# Side-chain replacements in a minibinder for a polyketide cyclase

The target is a polyketide cyclase from Rhizobiaceae.

Target sequence: MTAKYQLQIVREFDVAAEKLFKVWTTPERYGEWFCPLPWKVTEARMDLRAGGSSMIVMEGPNGERFENPGIYLEVIPNKKLVFTDAYTSAWVPSEKPFMTGIIEFEDLGNGRSRYTATALHWSEEDMETHKQMGFEEGWGVVAGQMADIAKTF

Starting minibinder: RLEELIRELERLIRELSELIREFQRVVEQNDFDEAELFFIKELFAKEFANLFRDIRRVIREIEEELQ

Predicted complex (target, then binder):
């Protein structure tokens, strides 16, 4: 059963699924794909297990700072990541819940993969805000950057 | 009770104005191309969604008080 309030992109890449998964799970390289210059990732921590916490901090050139705490709900090596900002650690509720992310990596053989990235929201209004703020375009750009980095592994 | 809700709504509208100005400042102070702008929008989407949610809640509460 699919959630009622979801946004999704699907892409196929000429790179193996395990390399895409490695990009998502290599915190020290997040600054190479997760944000554009001159913005940078100044902190990336990941306890890659169900209930494990995560923190990604992005900073802009004029003192801008965005903290993105969350937890993982599911980690299946080379196949799937599920994470949410509904909790800041297991099981402390967040003050600013927005979405649950589902990233799926499918091996298509011959060094090809299918990448499915889904954002689930608790309301139509939140989903529409995310869509109007450019979910498909933004997540698509990030997916392309992810794939470029994955090819260098 | 209605007065308290109106004051809360006023605070939330001020917060929305501040968020809009911050978004505009980030866009104006950086030379983002079109793809990079979507990154900035994604960063702000969470903040806007949460603020809109609070505003909608307070408006509903005000409407209930006026019935």
């Amino acid at each position: 059963m699919t959630a009622k309030y979801q946004l999704q992109i699907v892409r196929e890449f000429d790179v193996a699924a395990e390399k895409l998964f490695k990009v998502w799970t290599t915190p020290e390289r997040y600054g190479e794909w997760f944000c554009p210059l001159p913005w940078k990732v100044t902190e990336a921590r990941m306890d890659l297990r169900a209930g494990g916490s995560s923190m990604i901090v992005m900073e802009g050139p004029n003192g801008e700072r965005f903290e993105n705490p969350g937890i993982y709900l599911e980690v299946i090596p080379n196949k799937k990541l599920v994470f949410t900002d509904a909790y800041t650690s297991a099981w402390v509720p967040s003050e600013k819940p927005f979405m649950t992310g589902i990233i799926e990596f499918e091996d298509l053989g011959n060094g090809r993969s299918r990448y499915t990235a889904t954002a689930l929201h608790w309301s139509e209004e939140d989903m529409e805000t995310h869509k109007q703020m450019g979910f498909e375009e933004g997540w698509g750009v990030v997916a392309g950057q992810m794939a470029d980095i994955a090819k260098t592994f | 009770r209605l007065e308290e809700l109106i004051r809360e709504l006023e605070r939330l509208i001020r917060e929305l104005s501040e968020l809009i100005r911050e978004f505009q400042r980030v866009v104006e102070q950086n030379d983002f191309d079109e793809a990079e702008l979507f990154f900035i929008k994604e960063l702000f989407a969470k903040e806007f969604a949460n603020l809109f949610r609070d505003i909608r809640r307070v408006i509903r509460e005000i409407e209930e008080e006026l019935q």

All structures and outcomes here are computed predictions, and none has been measured in the laboratory.

## R25A/F44D

R25A/F44D is predicted to diminish binding sharply. On the binder's second helix, F44 rests against target F66, whereas D44 only grazes F66 and M133. R25, on the first helix, has little contact to lose, so the likelier cause is a charge replacing a ring beside nonpolar side chains. The starting design remains the baseline.

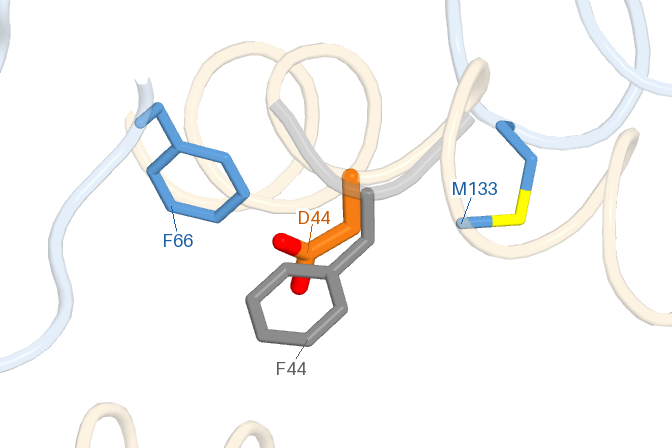
F44D beside target F66 and M133, with the old side chain gray, the new one orange and target residues blue. The close-ups each come from a single predicted structure, whose polar contacts are dashed; a bond that most other predictions lack is treated as absent in the text.

## F32Y/F38A

Predicted binding improves with F32Y/F38A. In the binder's loop, F32 lies against target W39; Y32 hydrogen-bonds to it and reaches target P38. On the second helix, A38 keeps the contact with target E137 but gives up G134. Binder D54 also takes over from E47 in pairing with target K96. Tyrosine's hydroxyl may help, though neither replacement is isolated. Both enter the baseline.

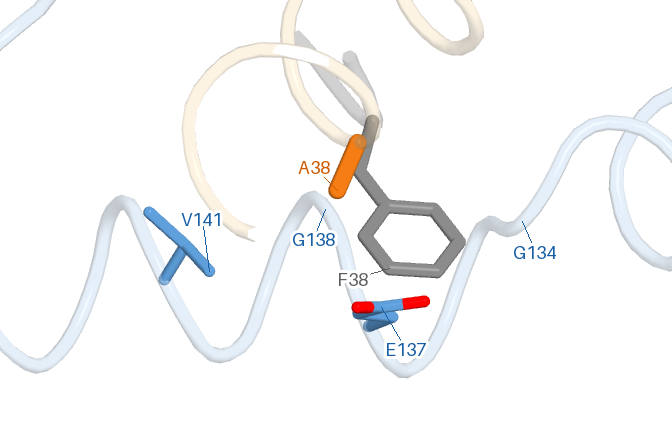
F38A near target G134, E137, G138 and V141.

## N30D/E47L

N30D/E47L is predicted to be harmless. Loop residue N30 only brushes target P61 and N62, and D30 has no lasting contact. On the second helix, E47 is now unpaired, and L47 just skims target F66. Little is exchanged, and the baseline stands.

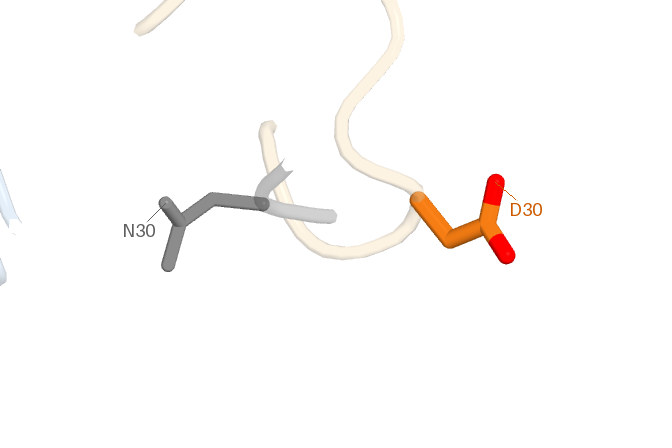
N30D, with the old binder laid onto the new pose and no target residue close enough to draw.

## D33G/V58T

The D33G/V58T variant is a better predicted binder and becomes the baseline. Neither loop position 33 nor second-helix position 58 holds a steady contact with the target, before or after, so contacts do not explain the gain. Glycine might let the loop turn more easily, but that is conjecture.

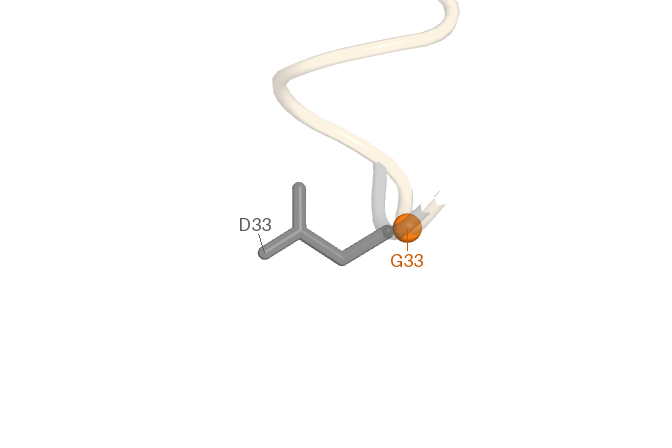
D33G, with no target residue close enough to draw.

## D54H/R56Q

D54H/R56Q is predicted to be harmful and is set aside. On the second helix, D54 forms a salt bridge with target K96, while R56 pairs with target D126 and touches E125. Neither H54 nor Q56 keeps these contacts. Binder E47 picks up K96, but this apparently cannot offset the lost charge pairs.

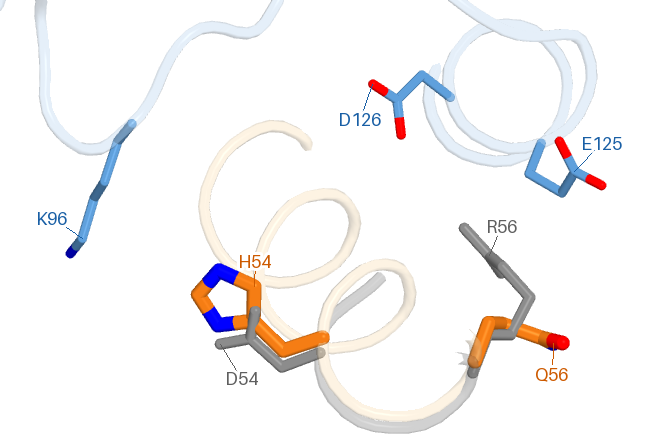
R56Q and D54H near target K96, E125 and D126.

## F39Y/F48L

F39Y/F48L gives a poorer predicted binder, so the baseline stays. Binder F39 nestles among target C35, P36, W39 and M58. Y39 keeps C35 and P36 and reaches V142, but leaves W39 and M58. Farther along the helix, L48 retains F48's contact with target M133 and adds T129. The nonpolar pocket may accommodate a hydroxyl badly, although the smaller leucine could also contribute.

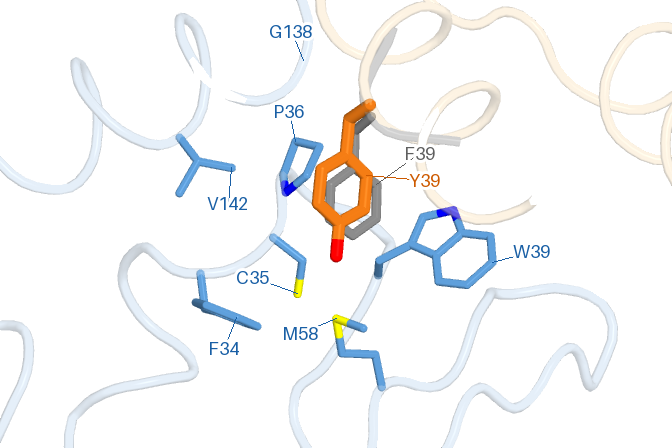
F39Y among target C35, P36, W39, M58 and V142.

## A35D/E42M

With A35D/E42M, predicted binding is essentially unchanged, and neither replacement is kept. Early in the second helix, D35 touches target V141 as A35 does. Binder E42 hydrogen-bonds to target H130 and W139; M42 loses those bonds but lies against G138 and W139 and preserves the backbone hydrogen bond to M133. Nonpolar contact may compensate for the polar bonds.

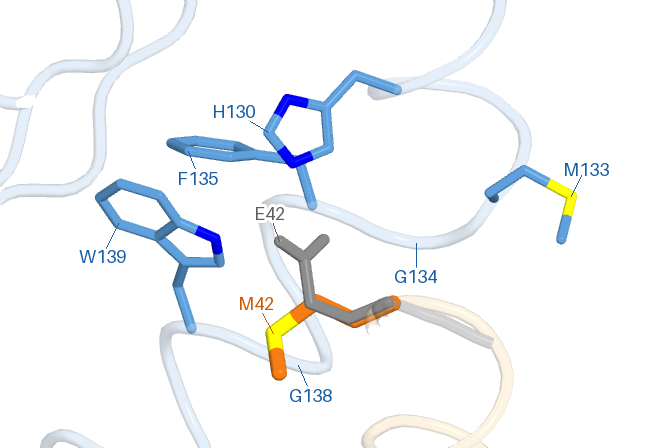
E42M near target H130, M133, G138 and W139.

## D31N/E61R

D31N/E61R makes no real difference to predicted binding, and the baseline holds. Position 31 in the loop and position 61 late in the second helix have no persistent target contacts in either form, which may be why the charge changes are tolerated.

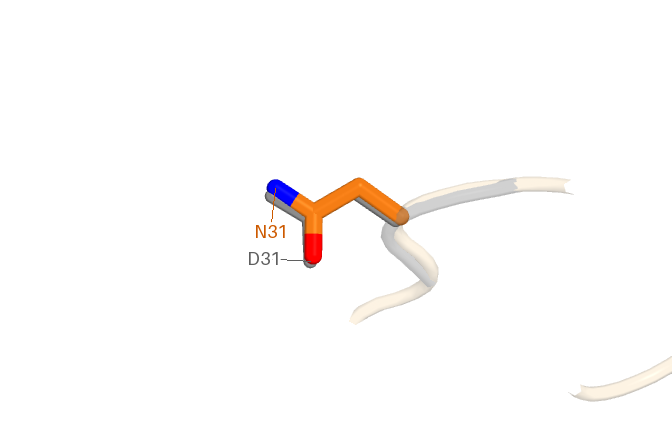
D31N, with no target residue near enough to show.

## Y32H/E36P

Predicted binding is reduced by Y32H/E36P, which is not adopted. Binder Y32 lies against target P38 and W39 and hydrogen-bonds to the latter, while the smaller H32 engages neither. Binder E36 rests on target P36, but the proline replacing it hardly reaches that residue. Binder I40 also loses target W39. Either replacement could loosen this end of the interface.

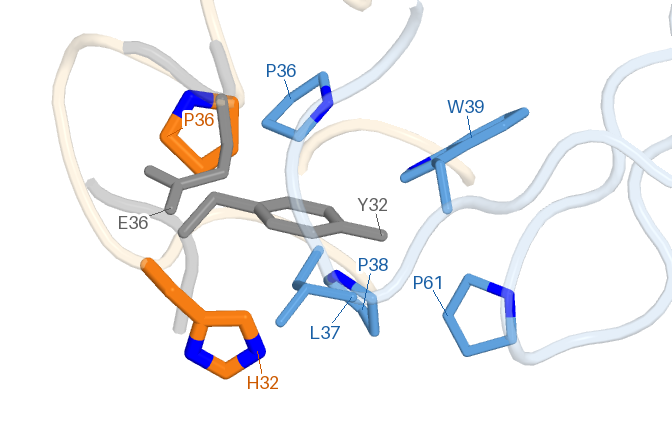
Y32H and E36P near target P36, P38 and W39.

## K41T/L43F

K41T/L43F is predicted to diminish binding and is dropped. On the second helix, T41 touches target M133 as K41 does. F43 keeps L43's contacts with target W39, M58 and F66 and adds C35. However, binder F39 loses target W39, and binder Q29 and N30 lose target N62. The larger ring may displace its neighbors, though the threonine's share is unknown.

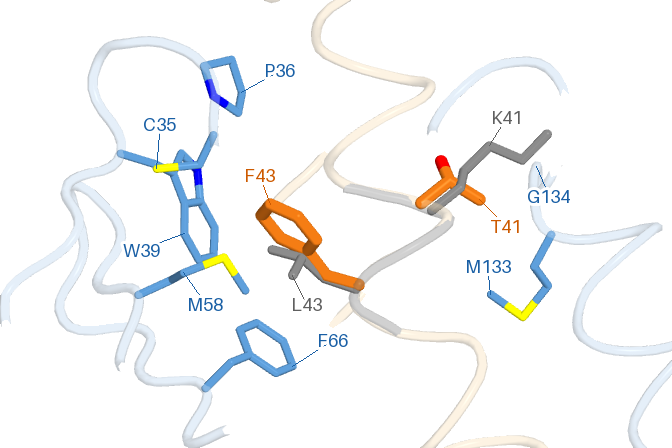
L43F and K41T near target C35, W39, M58, F66 and M133.

## S17E/A35E

S17E/A35E is predicted to boost binding, and both replacements join the baseline. Position 17, on the first helix, makes no steady target contact either way, and E35 touches target V141 as A35 does. Elsewhere, binder F39 gains target V142 and binder E42 gains target G134. Similar gains appear in variants with no predicted benefit, so contacts leave this result largely unexplained.

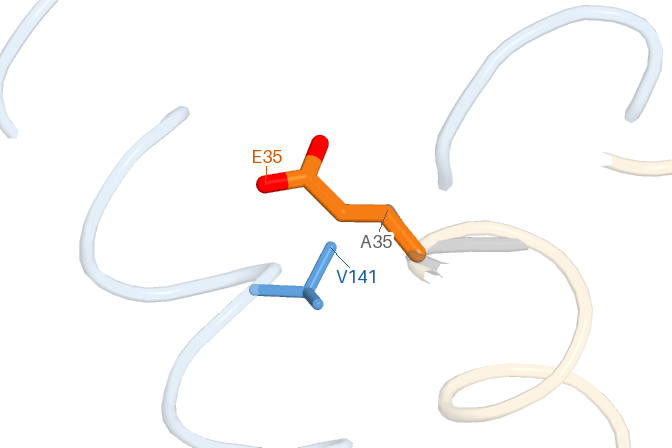
A35E beside target V141.

## F39Y/A49R

F39Y/A49R is a much poorer predicted binder and is discarded. Y39 again leaves target W39 and M58, this time hydrogen-bonding to the backbone of F34 and C35. Mid-helix, A49 sits against target F98 and T129; R49 loses T129 but bonds to the P97 backbone and pairs with D126. Binder Y32 also loses its hydrogen bond to target W39. The new polar bonds seem to come at the cost of the existing fit.

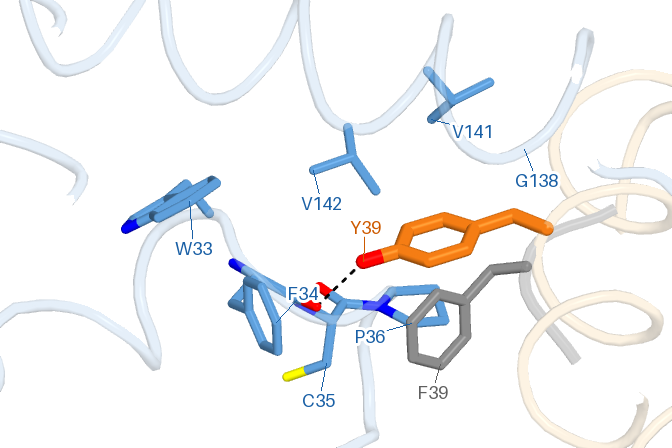
F39Y near target F34, C35, P36, V141 and V142.

## F44D/D54N

Predicted binding falls steeply with F44D/D54N, and the baseline is retained. D44 again trades the ring's contact with target F66 for a glancing approach to F66 and M133. Neutral N54 loses the salt bridge to target K96, and binder R56 loses its bridge to target D126. Both variants carrying F44D suffer large predicted losses, which points to that replacement without isolating it.

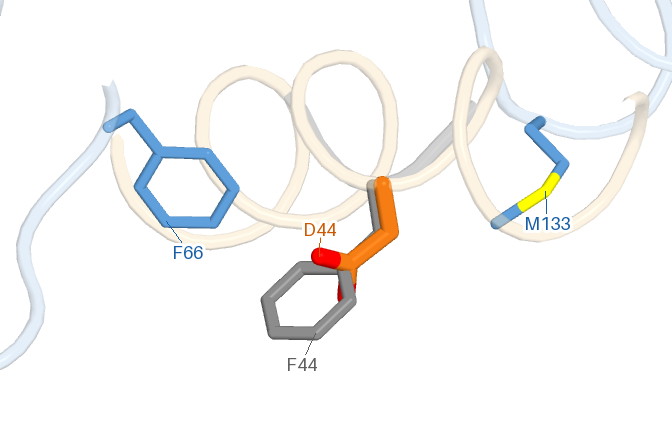
F44D next to target F66 and M133.

## F39M/K46F

F39M/K46F is predicted to be harmful and is not carried forward. Like tyrosine, methionine at binder position 39 loses target W39 and M58, suggesting that phenylalanine's shape matters as well as its nonpolar character. In the middle of the same helix, F46 keeps K46's contact with target F98 but cannot form its salt bridge with D85. Either loss could account for the result.

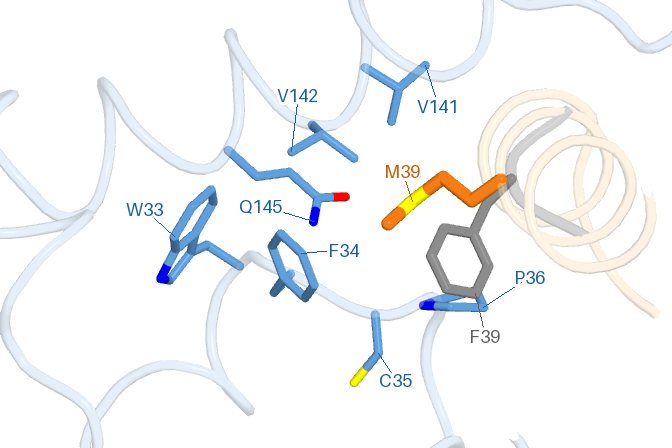
F39M near target C35, P36, V141 and V142.

## E42Y/F48W

E42Y/F48W greatly reduces predicted binding, so the baseline stays. Y42 still touches target H130 and W139 but lacks E42's hydrogen bonds to them. W48 keeps target M133 and adds T129, while binder F52 loses T129 and binder R56 loses its salt bridge to target D126. Since M42 gives up the same hydrogen bonds in a variant with no predicted penalty, crowding by the larger rings is the more plausible explanation.

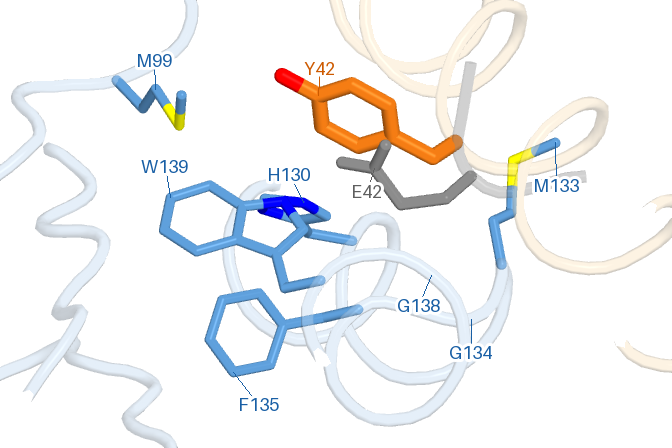
E42Y near target H130, M133, G134 and W139.

## A45S/D54I

The A45S/D54I variant is a poorer predicted binder and is left behind. Binder A45 fits among target F98, H130 and M133, and the more polar S45 loses F98. I54 gives up the salt bridge to target K96, which binder E47 takes over. Both the small nonpolar contact and the original charge pair may matter.

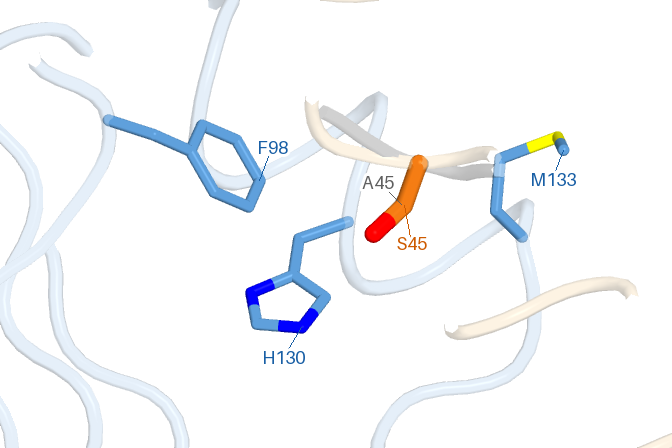
A45S among target F98, H130 and M133.

## K41F/A45V

K41F/A45V is predicted to weaken binding and is not kept. F41 touches target M133 as K41 does, and V45 adds target T129 to alanine's contacts. Yet binder E42 loses target G134 and its backbone hydrogen bond to M133, and binder F39 loses target V142. The added bulk may push the helix out of its close fit.

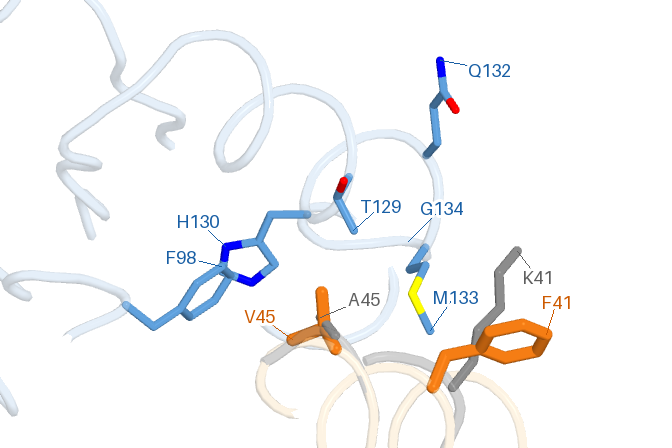
A45V and K41F near target F98, T129, H130 and M133.

## The resulting design

The best design carries S17E/F32Y/D33G/A35E/F38A/V58T. It is a far better predicted binder than the starting design, and its interface is modelled with confidence.

Final sequence: RLEELIRELERLIRELEELIREFQRVVEQNDYGEEELAFIKELFAKEFANLFRDIRRTIREIEEELQ

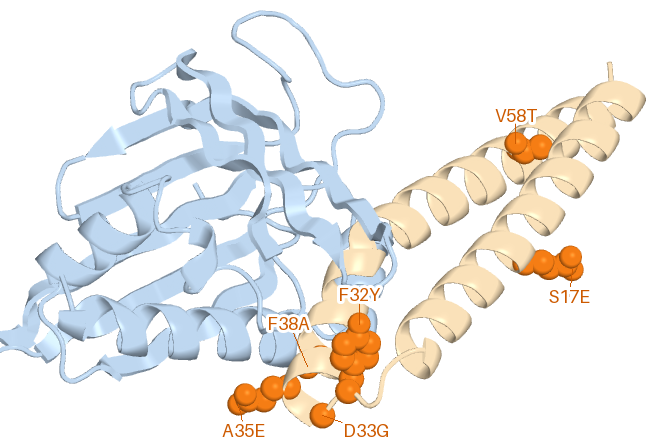
The final complex, with the target pale blue, the binder pale orange and side chains that differ from the start as orange spheres.

## What this target wants from a binder

The predictions favor a nonpolar core on the binder's second helix: phenylalanine at 39 against target C35, P36, W39, M58 and V142, leucine at 43 against W39, M58 and F66, and phenylalanine at 44 against F66. They favor small alanines at binder positions 45 and 49 beside target F98, with binder F48 and F52 against target M133 and T129, respectively. Binder position 42 suits glutamate, which bonds to target H130 and W139, though methionine appears tolerated.

Around this core, the models favor a loop tyrosine at 32 bonding to target W39, and complementary charges: binder K46 with target D85, binder D54 with target K96, and binder R53 and R56 with target D126.

Because every variant pairs its replacements, individual effects remain inferences. The predictions argue most strongly against aspartate at binder position 44. They also disfavor tyrosine or methionine at 39, added bulk at 42, 43, 45, 48 or 49, and removal of the salt bridges.